User: How does this 80-residue minibinder sit on its target, a phosphoesterase?

Target: MRIGVMSDTHDRLDAIKAAIDFFNRQGVRDVLHAGDLVSPLVVPKFSTLKAKLHYTWGNNEGDREFIRVKFGEIGVVPLGDFAALELSGRKIALLHGTHEPIVDSLVRSGLYDIVVRGHSHRAEIIKGRTLLVNPGEVCGYLSGHQTVALIDLDEMHAEILKL

Starting design: QRRLTLAELRREYRAVRREVERFAREFARRHEPLDARIYRRTARSQLGTARDELRRGNAEEAQQYVIFIRREIEQLAKQQ

Predicted starting complex, target first:
């Protein structure tokens, strides 16, 4: 079973659409969004995502209450600053990762199979007892690359993909 | 992508603040009032963070926000 992973979309509507279309073509049932959405303006684009969206705040969501309202119209409830998920028997920590010591502590804790984070805008997969995945940035503003990730939960394999 | 000094970045911050106000008026003429309000609130939050990072002396972080704000204006302008 594969899941989709995205982060740091930063109101780039064309890239958000491309990411959603990609995940729909992959047939994933779950997509994780590690935050920096950033505004309620982009929420209607997620109405065409077929997968269940698991979304945590980033550090740039300036109107969180209205994001909740807009996502509520399409059946999505933001998960707060941190989510502990269980998908296909895998324990997943989802957070934006604004503070590196928190990410480090989660990885070292032994409590999670996977830690999904964003914030740095750098796509990164670090293997270990806990798999650390940063999908990079959907927006492409800092790196010049628009990326997402897929995680195979059975194989515990992550892959960074350019849009 | 040239890294700017704090002095240069304070000038860029003031410029981008004016760019946001100009674009917000243009956006409001072409979009629903609620969407225009959403843009203005989002951009003002990003400007506030950039200002805070400048005050802390964090030029690299503040420059990232200037880049974000300008790129968002460019992308939204293309979709009119």
């Amino acid at each position: 079973m594969r899941i989709g992973v995205m982060s740091d979309t930063h109101d780039r509507l064309d890239a958000i659409k491309a990411a959603i279309d990609f995940f729909n073509r992959q047939g994933v049932r779950d997509v994780l969004h590690a935050g920096d959405l950033v505004s309620p303006l982009v929420v209607p684009k997620f109405s065409t995502l077929k997968a269940k969206l698991h979304y945590t705040w980033g550090n740039n969501e300036g109107d969180r209450e209205f994001i909740r309202v807009k996502f509520g119209e399409i059946g999505v409830v933001p998960l707060g600053d941190f989510a502990a998920l269980e998908l296909s028997g895998r324990k997943i920590a989802l957070l934006h990762g604004t503070h590196e010591p928190i990410v480090d502590s989660l990885v070292r804790s032994g409590l999670y199979d996977i830690v999904v984070r964003g914030h740095s805008h750098r796509a990164e997969i670090i293997k270990g007892r806990t798999l650390l995945v940063n999908p990079g940035e959907v927006c492409g503003y800092l790196s010049g690359h628009q990326t997402v990730a897929l995680i195979d939960l059975d194989e515990m394999h992550a892959e960074i993909l350019k849009l | 992508q040239r890294r700017l000094t704090l002095a240069e970045l304070r000038r860029e911050y003031r410029a981008v603040r004016r760019e946001v106000e100009r674009f917000a008026r243009e956006f409001a003429r072409r979009h629903e009032p609620l969407d225009a309000r959403i843009y203005r609130r989002t951009a003002r939050s990003q400007l506030g963070t950039a200002r805070d990072e400048l005050r802390r002396g964090n030029a690299e972080e503040a420059q990232q926000y200037v880049i974000f704000i300008r790129r968002e204006i460019e992308q939204l302008a293309k979709q009119q």

Expert: Every structure and binding verdict here is computed, not measured. The binder rests on its second and third helices. From helix 2, L34, D35 and I38 cover the target's hydrophobic P40, L41 and F66, while T42 meets target S39 and R41 forms a salt bridge with target D63.

From helix 3, Q64, I67, F68 and R71 lie against target loops bearing H10, H121, Y141 and L142, and Y65 hydrogen-bonds to target N59 and N60. Further along, binder E72, Q75 and Q79 follow the target's D11, R12 and L13. This design is the first incumbent, the running best against which each round is judged.

User: What does F68M do?

Expert: It comes out about level in the prediction, so the incumbent stays. In helix 3, F68 touches target H10, H121, Y141 and L142, whereas methionine keeps only H10 and Y141. Binder Y65 also stops packing against target N60. New hydrogen bonds, from binder T49 to target N60 and binder R71 to the target's Y141 backbone, may compensate.

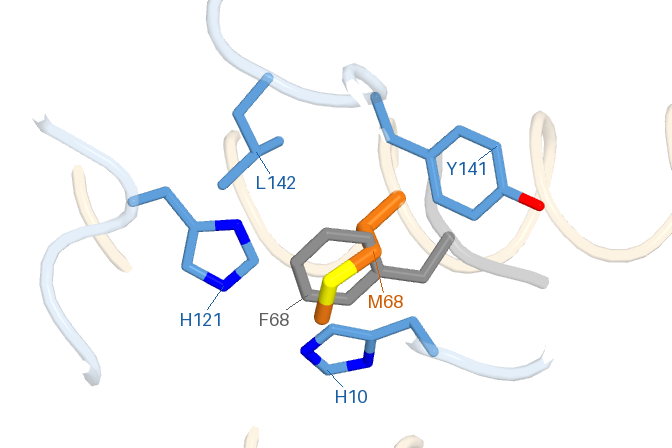
F68M with target H10, H121, Y141 and L142, showing the old side chain in gray, the new in orange and target residues in blue. Throughout, dashed lines are the polar contacts of just the one model drawn; the text goes by what most predictions agree on, which may be fewer bonds.

User: And F68S at the same position?

Expert: The calculation disfavors it, and F68 stays. Serine gives no reliable pose, so its contacts are unknown. Since methionine is tolerated, a reasonable inference is that this patch needs a sizeable nonpolar side chain, though not necessarily a ring.

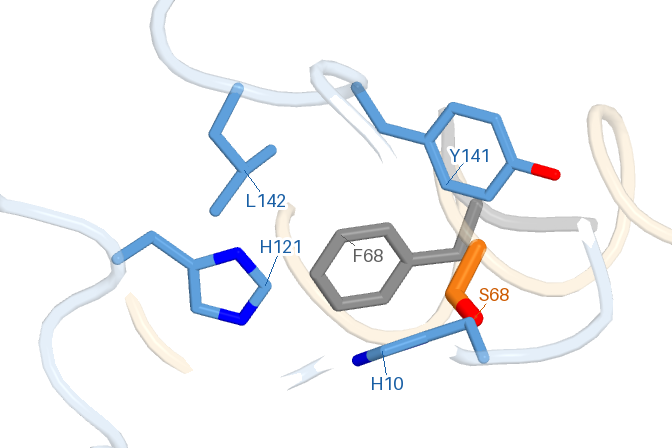
F68S beside target H10, H121, Y141 and L142.

User: How about Q79S?

Expert: This variant is expected to be a weaker binder and is dropped. Q79, in the loop at the binder's end, leans on target L13. Serine may be too short to reach, although the variant cannot be placed with confidence.

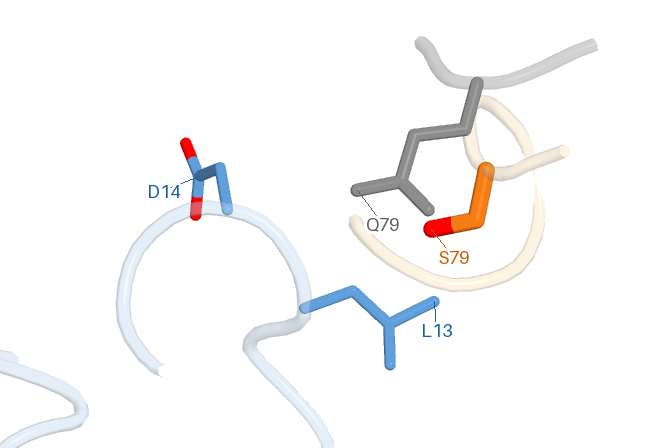
Q79S near target L13 and D14.

User: What happens with L34F?

Expert: It falls behind in the prediction. L34 in helix 2 rests against target F66. Two aromatic rings can pair well, but a rigid ring may not fit where leucine does. With no trustworthy pose, that remains a guess. Leucine stays.

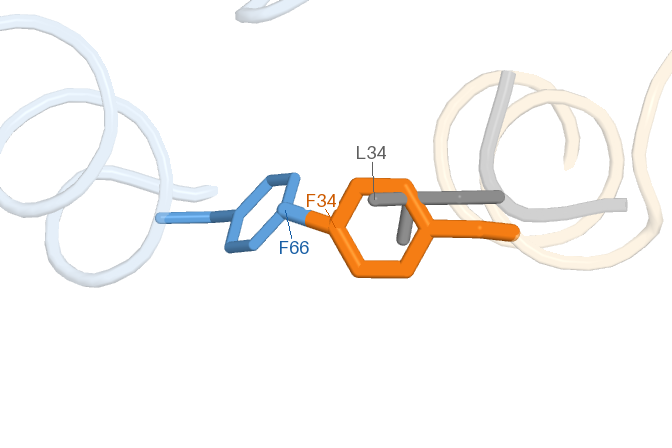
L34F next to target F66.

User: And Y65F?

Expert: The edit is disfavored by the calculation, so tyrosine is retained. Y65 in helix 3 hydrogen-bonds to target N59 and N60, and phenylalanine lacks the hydroxyl for side-chain hydrogen bonding. That is a plausible cause, though the variant's placement is uncertain.

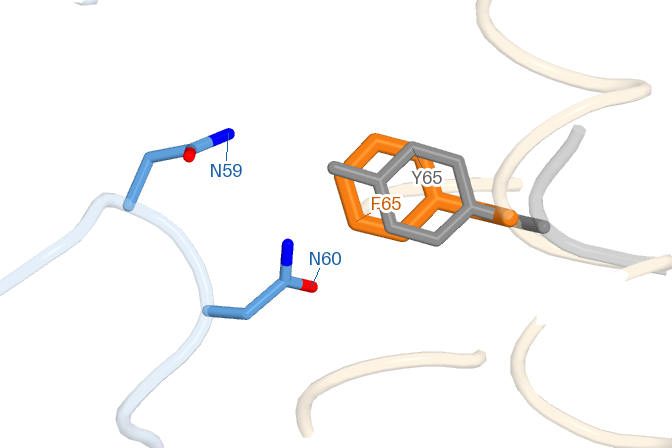
Y65F with target N59 and N60.

User: How does Q64Y fare?

Expert: Weaker binding is predicted, and the incumbent holds. Q64 in helix 3 lies against target L142. Tyrosine offers more surface but may be too bulky here; no dependable pose is available to check.

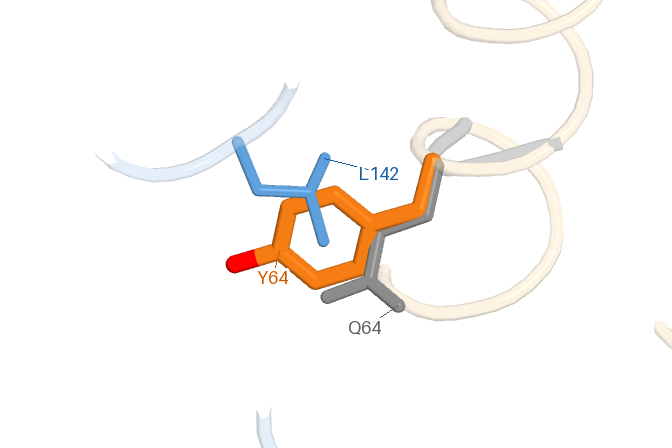
Q64Y laid onto the earlier design's pose, beside target L142.

User: What about L76F?

Expert: The prediction is essentially a tie, so the edit is not carried forward. L76 in helix 3 only grazes target L13 and L41. Phenylalanine settles against target D11 and L41, but binder Q75 loses touch with target Y141. The gain and loss may cancel.

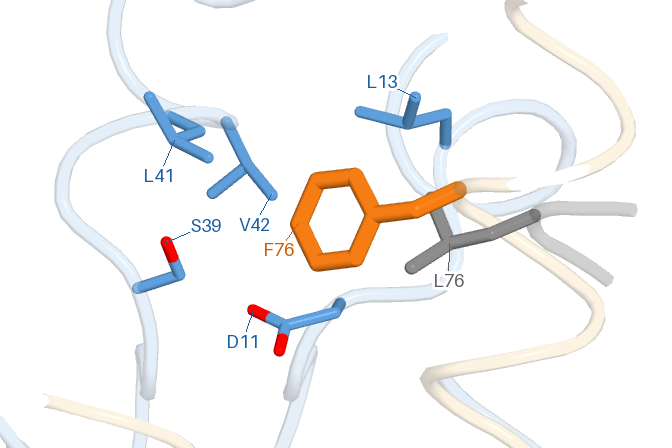
L76F among target D11, L13, S39, L41 and V42.

User: What does the round with R71N show?

Expert: It comes out far ahead in the prediction and becomes the incumbent. Both arginine and asparagine contact target Y141 from helix 3, and binder F68 actually loses its contact with that ring, so the contacts do not explain the gain. A compact, neutral polar group may suit this spot better than a long, charged one.

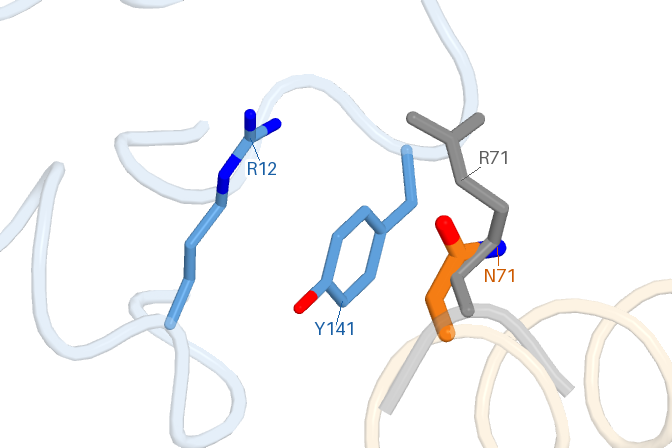
R71N with target R12 and Y141.

User: And N71I from there?

Expert: The calculation strongly disfavors it, and N71 stays. Where asparagine lies against target Y141, isoleucine yields no convincing arrangement. Being shorter than arginine and uncharged is apparently not enough: polarity may matter, or isoleucine's branching near the backbone may fit poorly.

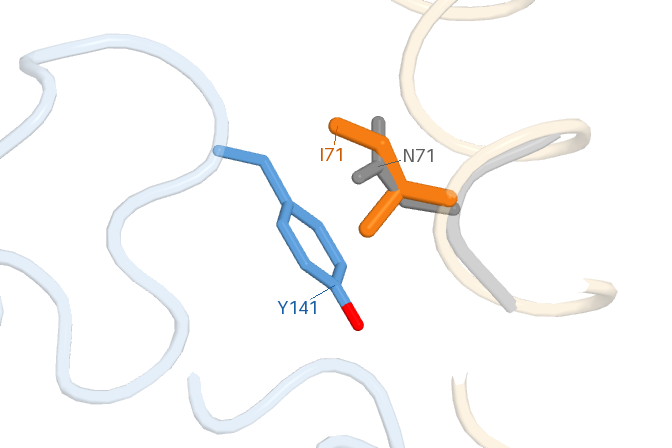
N71I laid onto the earlier design's pose, beside target Y141.

User: How does Q79F do?

Expert: It is expected to be a stronger binder, making R71N+Q79F the incumbent. Glutamine touches target L13, while phenylalanine spans both L13 and L41. Elsewhere, binder Q46 gains a hydrogen bond to target N60, and binder E72 both contacts and hydrogen-bonds to target H10. Together with the serine result, this suggests that position 79 benefits from reach and nonpolar surface.

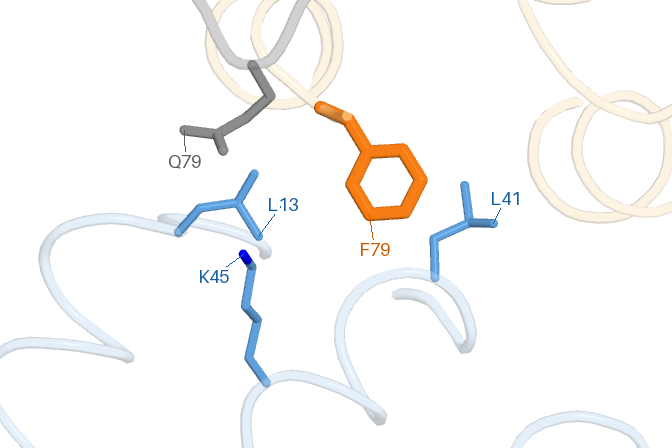
Q79F with target L13, L41 and K45.

User: What about E72D?

Expert: That lands far behind in the prediction and is discarded. E72 in helix 3 presses against target H10 and D11 and hydrogen-bonds to H10, despite sharing D11's negative charge. Aspartate, one carbon shorter, loses those contacts yet stays near D11, probably keeping the repulsion without the compensation. Binder Y39 picks up target L41, but binder F27, R41 and T42 lose their packing against target L41, D63 and S39, respectively.

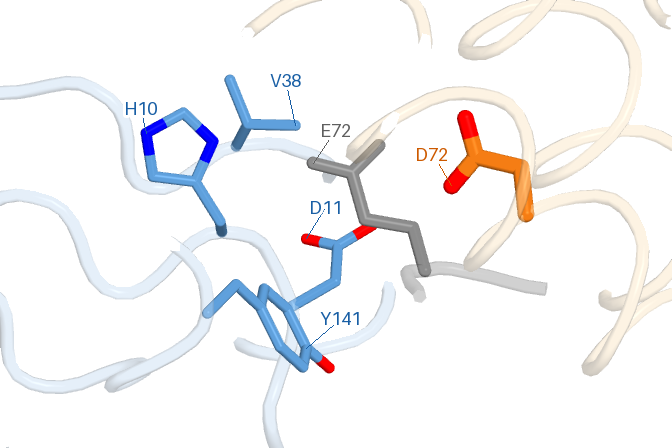
E72D among target H10, D11, V38 and Y141.

User: And R41Q?

Expert: Much weaker binding is expected, so arginine stays. R41 in helix 2 lies against target D63 and forms a salt bridge with it. Neutral glutamine cannot supply that charge pairing, which is the likely cause, although its pose is unresolved.

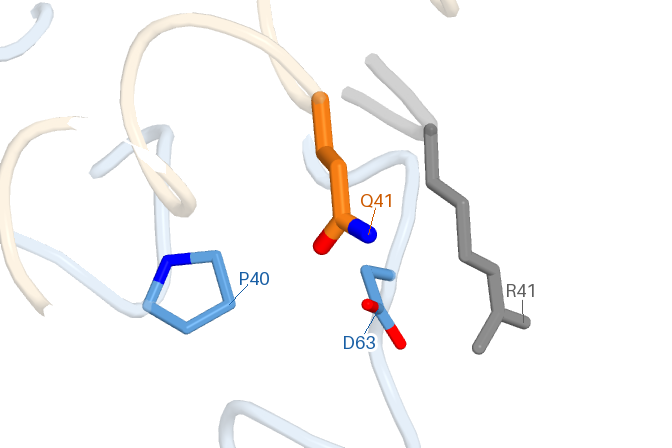
R41Q laid onto the earlier design's pose, with target P40 and D63.

User: What does T49K do?

Expert: The calculation favors it, and it joins R71N+Q79F in the incumbent. T49 in helix 2 has no consistent partner, whereas lysine hydrogen-bonds to the backbone of target N59, presumably thanks to its length. Binder Q75 also gains a hydrogen bond to the target's L13 backbone. These appear to outweigh losing binder Q46's bond to target N60 and binder E72's contacts with target H10.

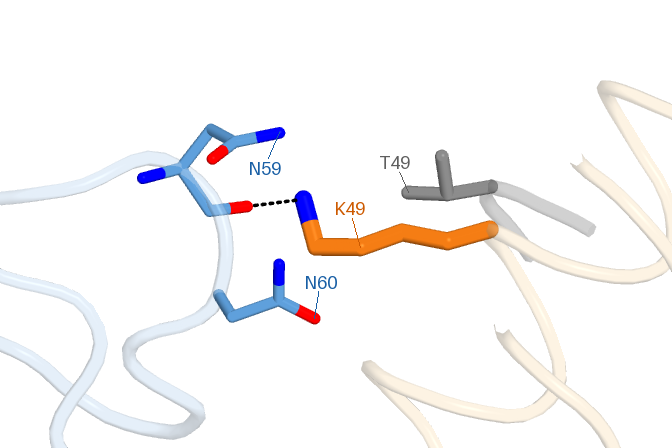
T49K near target N59 and N60.

User: How about Q64V?

Expert: It trails by a wide margin in the prediction, leaving the incumbent unchanged. Valine might seem a natural replacement for glutamine against target L142, but no reliable pose emerges. With tyrosine also disfavored, the position may need a slender, flexible side chain. Valine is also a poorer helix former.

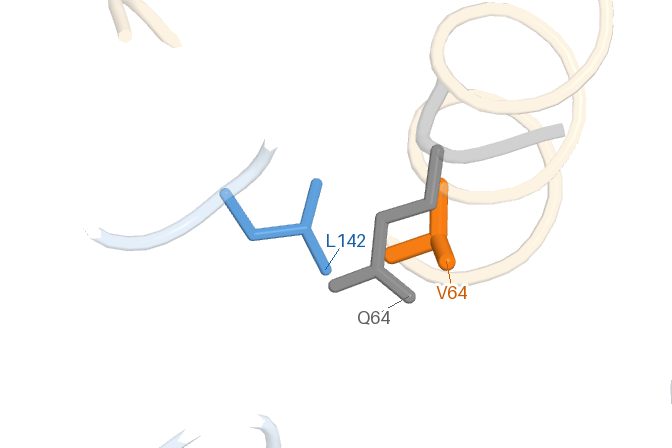
Q64V laid onto the earlier design's pose, beside target L142.

User: And Q75N?

Expert: This edit comes out behind in the prediction and is not kept. Q75 in helix 3 touches target D11 and R12 and hydrogen-bonds to the L13 backbone. Asparagine keeps target R12 but gives up the other two for a hydrogen bond to target Y141. The amide is the same, so glutamine's extra reach probably matters.

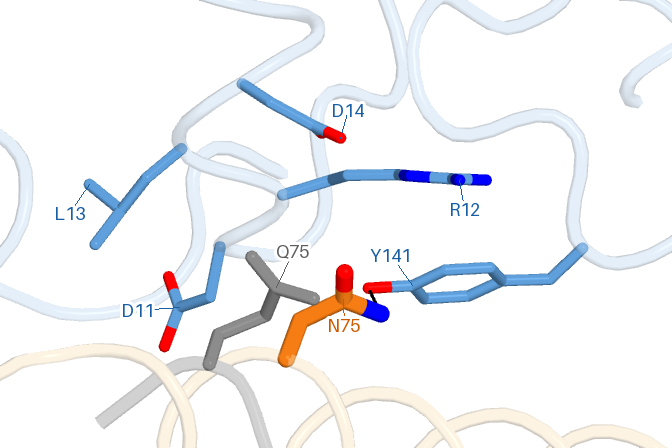
Q75N among target D11, R12, L13, D14 and Y141.

User: Which design is best overall?

Expert: T49K+R71N+Q79F, which is predicted to be far ahead of the start and has a confidently modelled interface.

Final design: QRRLTLAELRREYRAVRREVERFAREFARRHEPLDARIYRRTARSQLGKARDELRRGNAEEAQQYVIFIRNEIEQLAKFQ

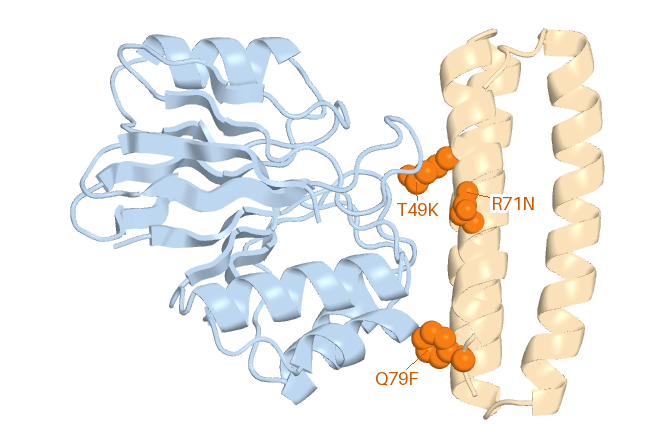
The whole final complex, with the target pale blue, the binder pale orange and side chains that differ from the start as orange spheres.

User: What does this target want from a binder?

Expert: The predictions favor nonpolar cover in three places: binder L34 and I38 around target F66, F68 among target H10, H121, Y141 and L142, and F79 across target L13 and L41. Methionine is tolerated at binder position 68 in the starting design.

Around these, they favor polar side chains of suitable length and charge: R41 paired with target D63, K49 and Q75 reaching the target backbone at N59 and L13, N71 against target Y141, Q64 against target L142, and glutamate over aspartate at 72. Tyrosine is preferred to phenylalanine at binder position 65 in the starting design, though it is not among the final contacts.

On the binder, the calculations argue most strongly against R41Q, Q64V, N71I and E72D. They also disfavor serine at 68 or 79, shortening Q75, and the aromatic replacements tried at 34 and 64, so a hydrophobic neighbour on the target is not in itself a reason to add a ring.